The target is a bacterial DUF550 domain-containing protein.

Target sequence: MPSSTTWPGITRRCRKHLTPYDIMQSLTELESERLEWSLQTFTEATAVSSLRKLEGEIKEVEELLTVPTDADPFDWIAALSEEYADCLMCLFDSAGRAGISVELITAAFAAKMTKNKARKWAKNPDNSYSHVK

Starting nanobody, numbered sequentially rather than by an antibody scheme: QVQLQESGGGLEQPGGSLRLSCATSGVSVNYGEFGWYRQAPGKQRELVATFMPVRGIQYADFVEGRFTISRDNAKNTVYLQMNGLRPEDTAVYYCHARVMLSISRGSEDYWGQGTQVTVSS

Predicted starting complex, target first:
Amino acid sequence: MPSSTTWPGITRRCRKHLTPYDIMQSLTELESERLEWSLQTFTEATAVSSLRKLEGEIKEVEELLTVPTDADPFDWIAALSEEYADCLMCLFDSAGRAGISVELITAAFAAKMTKNKARKWAKNPDNSYSHVK
Amino acid sequence: QVQLQESGGGLEQPGGSLRLSCATSGVSVNYGEFGWYRQAPGKQRELVATFMPVRGIQYADFVEGRFTISRDNAKNTVYLQMNGLRPEDTAVYYCHARVMLSISRGSEDYWGQGTQVTVSS
């Protein structure tokens, strides 16, 4: 039952009827599509310029996390999810323009988890943590 | 598919204790709003307790510190520890989840089948 061959353009405009297949796209597949589009659309962008845009998106996430709201918490979750997605897109755009694949980032992520679990950590005044040298 | 299955109800004496469990599948108990509602015969369903990571835990006023909601991430299960039970706590207790699986569809509500709690008078 491969219905994906009959859905041209569906990912942009299908707001009501997503198949399970459409909602199961992997991050790798999504990023491959996004980078191809980004390279064709934003021809002057660079790995560094995407990091500059990321700085702005981080501030938008921080504003939502720190500013009180009376809104329905699920409206807030939806808005916050979109801002985190913007951060990921900017970070991956930077990585992709530098030639770093999602697969390599994932491998580095796993290796880094192992190293970080073996480190000692101390709390900073801002409640973040740093490893002890 | 999100599914909620309650257990742990039963018959108790006033002052007794029960622990309700809500086994959850199809979504992690870390994401969304999870809680307990109850419905006594002839009454409307009413909130007992909820938690949501961003907002913390909320209890209905009638709980008066007697009940505690908690979760076990490894078992993907939500609990309601009920102490100091009273006859007016007699009701069917329902596990509830409000979750967002799709930005375009928004949040959706899921309910378990309920578990009976009876406190003798």

All structures and rankings here are computed predictions, and none has been tested by experiment.

The first step combines G32E in the binder's CDR1, R55N in CDR2 and S107P in CDR3, and it ranks far worse than the starting design, which remains the template. Originally, binder R55 rests against target P73, while S107 lies against target F74 and G32 grazes it. The variant cannot be placed reliably on the target, so the harm cannot be traced to any one substitution.

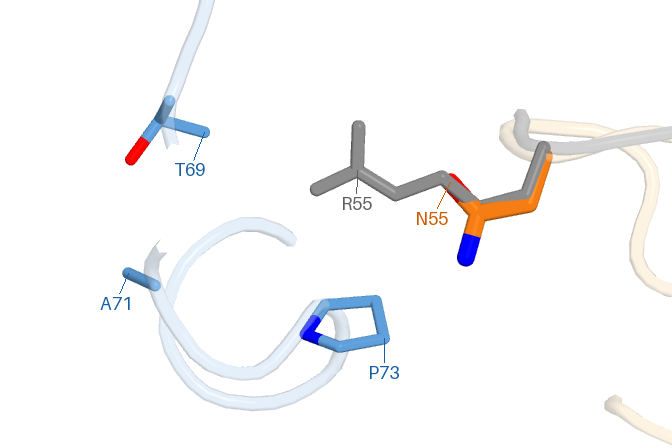
R55N is shown with target T69, A71 and P73, with the old side chain gray, the new one orange and the target residues blue. Throughout, dashed lines are the polar contacts of just the one model drawn; the text goes by what most predictions agree on, which may be fewer bonds.

Next come G32R, V99F and I103M, which together also rank far worse. In the template, G32 and the CDR3 residue V99 sit at the edge of target F74, and I103 meets target A78. Larger side chains at 32 and 99 might crowd the F74 ring, but there is no dependable model of the complex to confirm this.

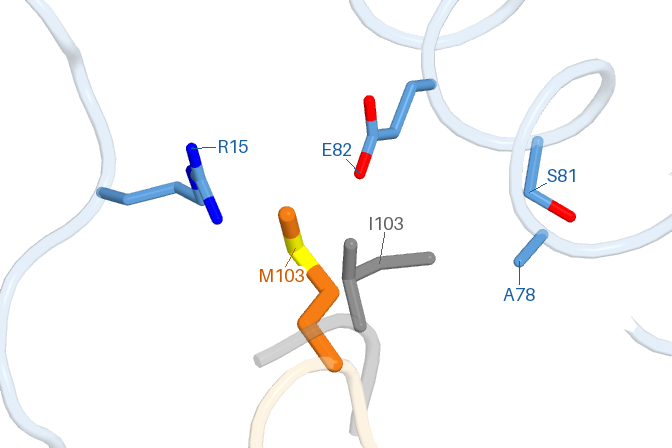
I103M is shown with target R15, A78, S81 and E82.

With R98K and R105L in CDR3, the design ranks worse. Binder R98 forms a salt bridge with target D72 and leans on F74, whereas R105 only brushes target L18. Lysine keeps the charge but lacks arginine's reach and flat guanidinium group, which may matter here, although the variant's position is uncertain and R105L could contribute.

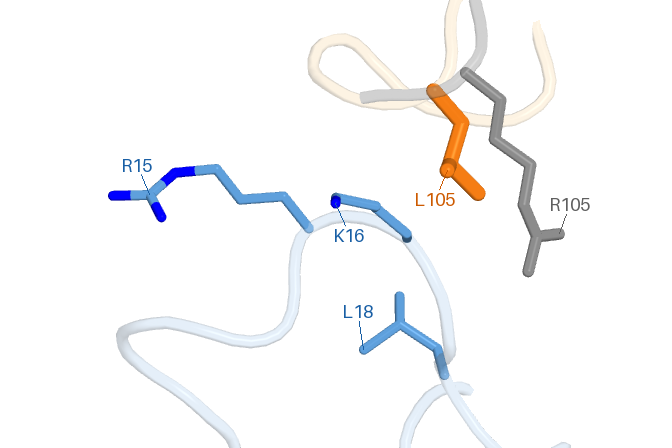
R105L is shown with target R15, K16 and L18.

G32P, S104T and S107E give a far worse ranking, leaving the template unchanged. Binder S104 has no lasting contact, but G32 and S107 both border target F74. Proline restricts the backbone, and glutamate would bring a charge toward a nonpolar ring. Either could be why no convincing complex emerges.

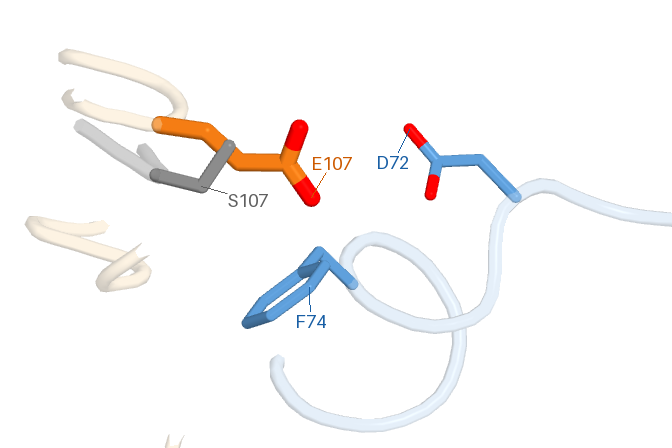
S107E is shown with target D72 and F74.

The next step introduces V54Y and R55W in CDR2. It ranks better and becomes the template. Where valine touched only target W76, Y54 lies against both W76 and L65 and forms a hydrogen bond to the L65 backbone. W55 keeps the contact with target P73 and adds W76 as the binder shifts. Broad aromatic rings plausibly cover this nonpolar patch more fully, though the credit belongs to the pair.

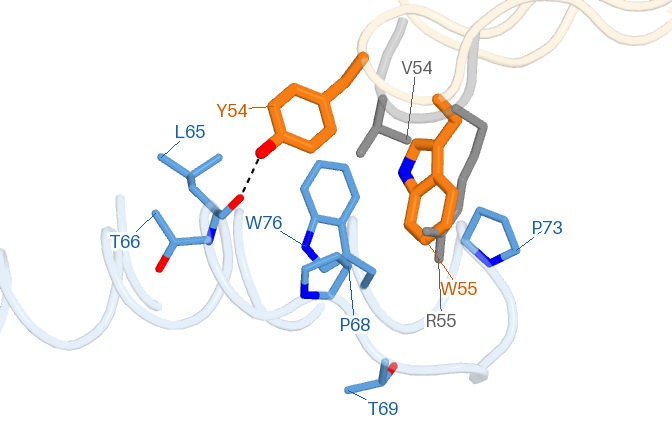
V54Y and R55W are shown with target residues including L65, P73 and W76.

Adding N30I and E33Q in CDR1 and L101F in CDR3 yields a design that ranks better again, and all three are carried forward. Positions 30 and 101 make no stable contact before or after, and Q33 meets target F74 as E33 did. The binder resettles, however: its P53 gains target P73, F74 and I77, while M52 loses F74 and I77, and W55 loses P73. A neutral amide may suit F74 better than a carboxylate does, but indirect effects of the other two substitutions are also possible.

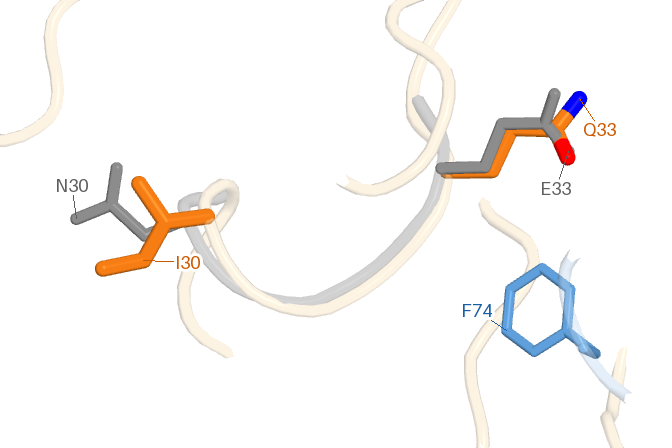
E33Q and N30I are shown with target F74.

On this template, M52R, W55Y and M100V rank far worse. All three alter contacting residues: binder M52 touches target P73, W55 touches W76, and M100 spans F74 and A78. A new charge and two smaller side chains could undo this nonpolar packing, but the variant has no trustworthy placement in which to check.

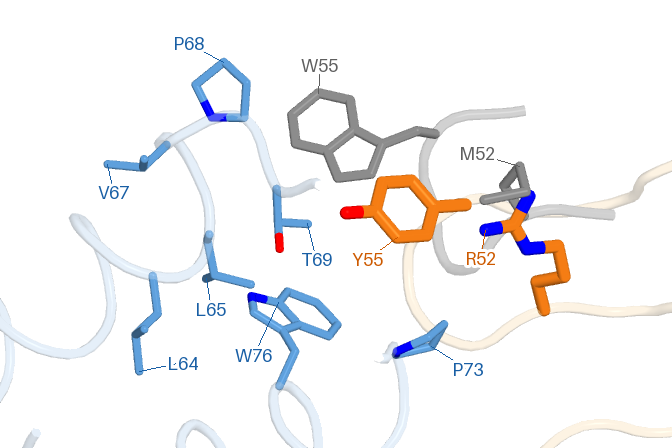
W55Y and M52R are shown with target residues including L65, P73 and W76.

The pair V99M and S107T ranks worse and is dropped. Locally little changes, since M99 still skims target F74 and T107 still rests on it. Elsewhere, binder P53 loses target P73, F74 and I77, while M52 and W55 recover their earlier contacts. Extra bulk in CDR3 may tip the binder back toward its previous orientation.

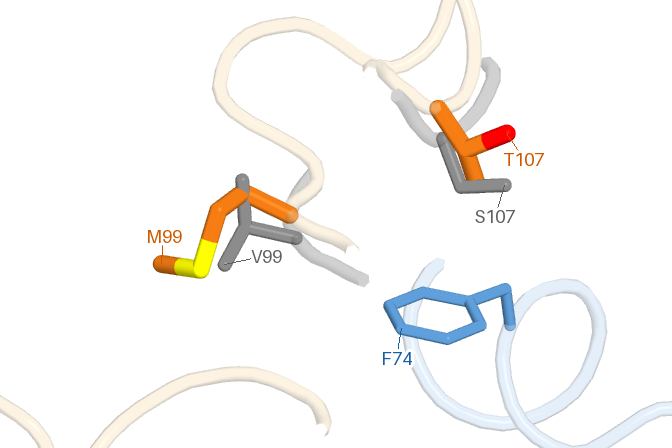
S107T and V99M are shown with target F74.

M52I in CDR2, together with D109H in CDR3, ranks better, and both enter the template. I52 contacts target P73 just as methionine did, position 109 has no persistent partner in either form, and binder P53 loses its contact with P73. The contacts do not explain this gain.

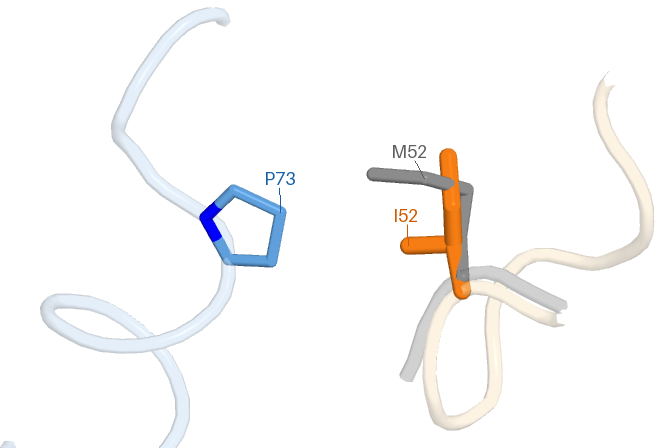
M52I is shown with target P73.

Substituting R105H and S107N makes the design rank worse. In the current template, binder R105 lies against target Y21, which histidine scarcely reaches. N107 retains the contact with target F74. The weakened Y21 contact or a larger polar group beside F74 could be responsible, and this step cannot separate them.

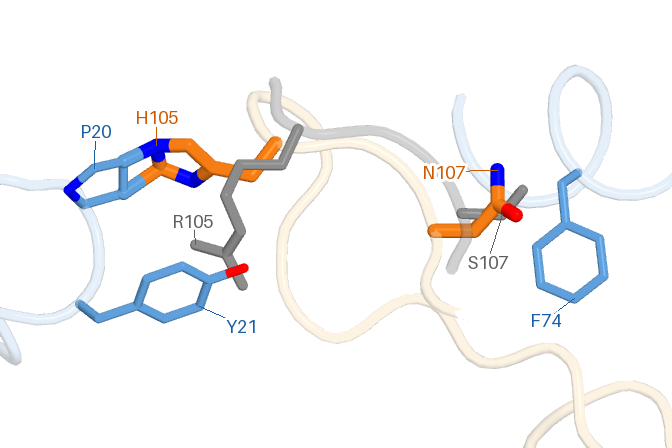
R105H and S107N are shown with target P20, Y21 and F74.

P53L with R105L also ranks worse. Binder P53 had met target I77 and R105 had met Y21, but the binder moves and neither leucine finds a regular partner. Proline's rigid ring may help hold CDR2 against the target helix, a role that hydrophobicity alone would not fill.

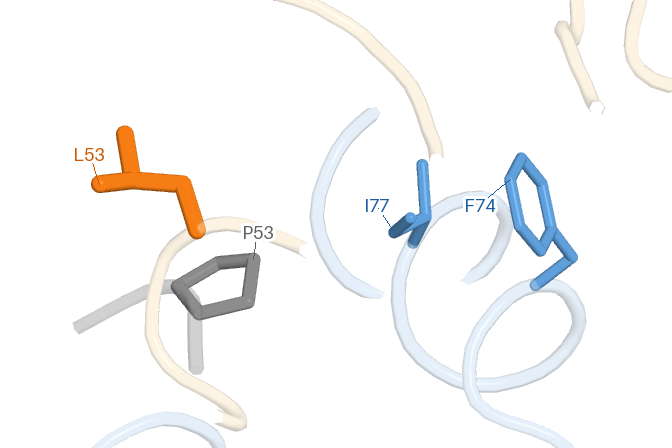
P53L is shown with target F74 and I77.

After S104V and R105K, the ranking is about the same, so the template is kept. Position 104 remains without a firm contact, and K105 gives up target Y21. Unless valine compensates, the Y21 contact seems to matter little, which points to the accompanying substitutions as likelier causes of the previous two losses.

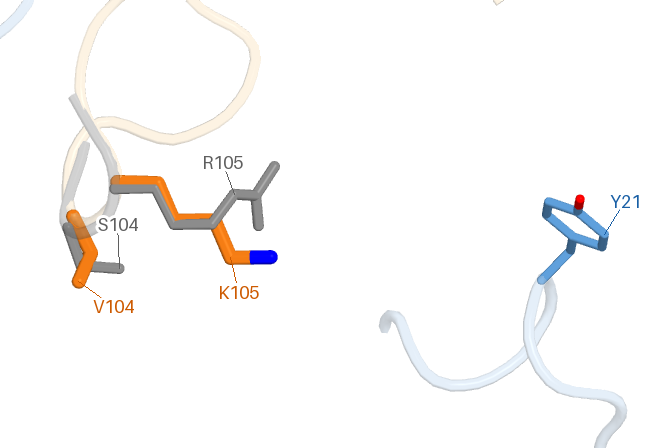
R105K and S104V are shown with target Y21.

The neighboring CDR3 substitutions V99A and M100I rank far worse. In the template, V99 only grazes target F74, while M100 fits against both F74 and A78. The variant has no reliable bound arrangement, as with the earlier one containing M100V. Valine and isoleucine both branch near the backbone and may lack methionine's flexible reach, though neither is tested alone.

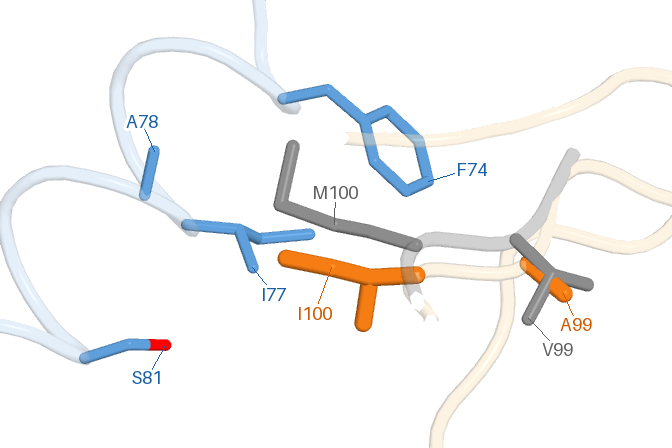
M100I and V99A are shown with target F74, I77, A78 and S81.

A step combining I52T, R105N and S107A ranks far worse too. The binder shifts, T52 keeps only a marginal touch on target P73, and N105 loses Y21, while A107 stays against F74. Since Y21 appears dispensable, the smaller, more polar residue at 52 is a reasonable suspect, although the other two substitutions may share the blame.

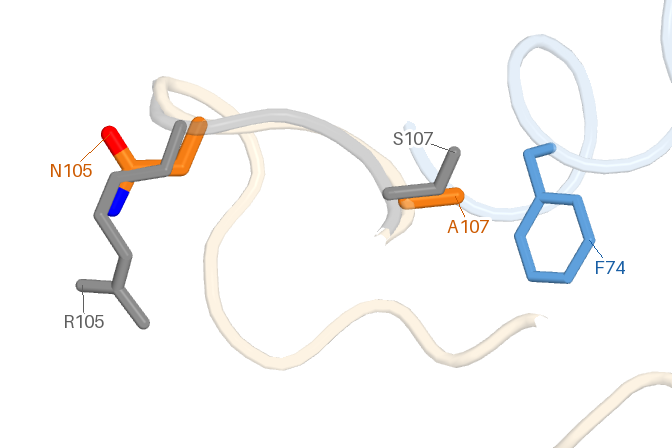
R105N and S107A are shown with target F74.

W55R, Q58K and S102D rank about level with the template and are not adopted. As the binder repositions, R55 trades tryptophan's contact with target W76 for packing on P73 and a hydrogen bond to the A71 backbone. Binder positions 58 and 102 have no consistent contact either way. One set of interactions appears to offset the other.

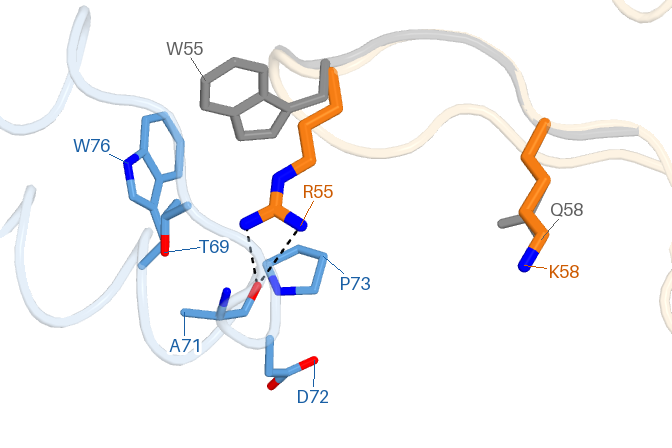
W55R and Q58K are shown with target residues including A71, P73 and W76.

The best design overall carries N30I, E33Q, M52I, V54Y, R55W, L101F and D109H. It ranks far better than the starting nanobody, and its interface is predicted with moderate confidence.

Final sequence: QVQLQESGGGLEQPGGSLRLSCATSGVSVIYGQFGWYRQAPGKQRELVATFIPYWGIQYADFVEGRFTISRDNAKNTVYLQMNGLRPEDTAVYYCHARVMFSISRGSEHYWGQGTQVTVSS

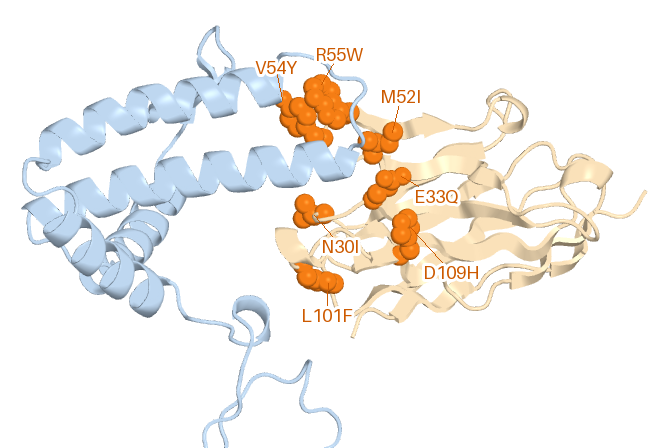
The final complex is shown with the target pale blue, the binder pale orange and the substituted side chains as orange spheres.

The predictions favor a binder that covers the target's largely nonpolar helical surface at P73, F74, W76, I77 and A78 and extends to L65. In CDR2, this means a hydrophobic residue such as isoleucine at 52 against target P73, proline at 53 against I77, and tyrosine at 54 to meet W76 and hydrogen bond to the L65 backbone. Tryptophan serves at 55, where arginine appears to be a workable alternative.

Around target F74, the favored binder residues are a neutral Q33, a flexible M100, a small S107 and R98, which also pairs with target D72. Binder I103 helps cover target A78, whereas the contact between R105 and target Y21 seems optional. Changes to avoid include replacing binder G32, P53, V99 or S107, shortening R98, placing a charged or polar residue at 52, and using a beta-branched residue at 100. Because every step changes several residues, each of these preferences is an inference from combinations.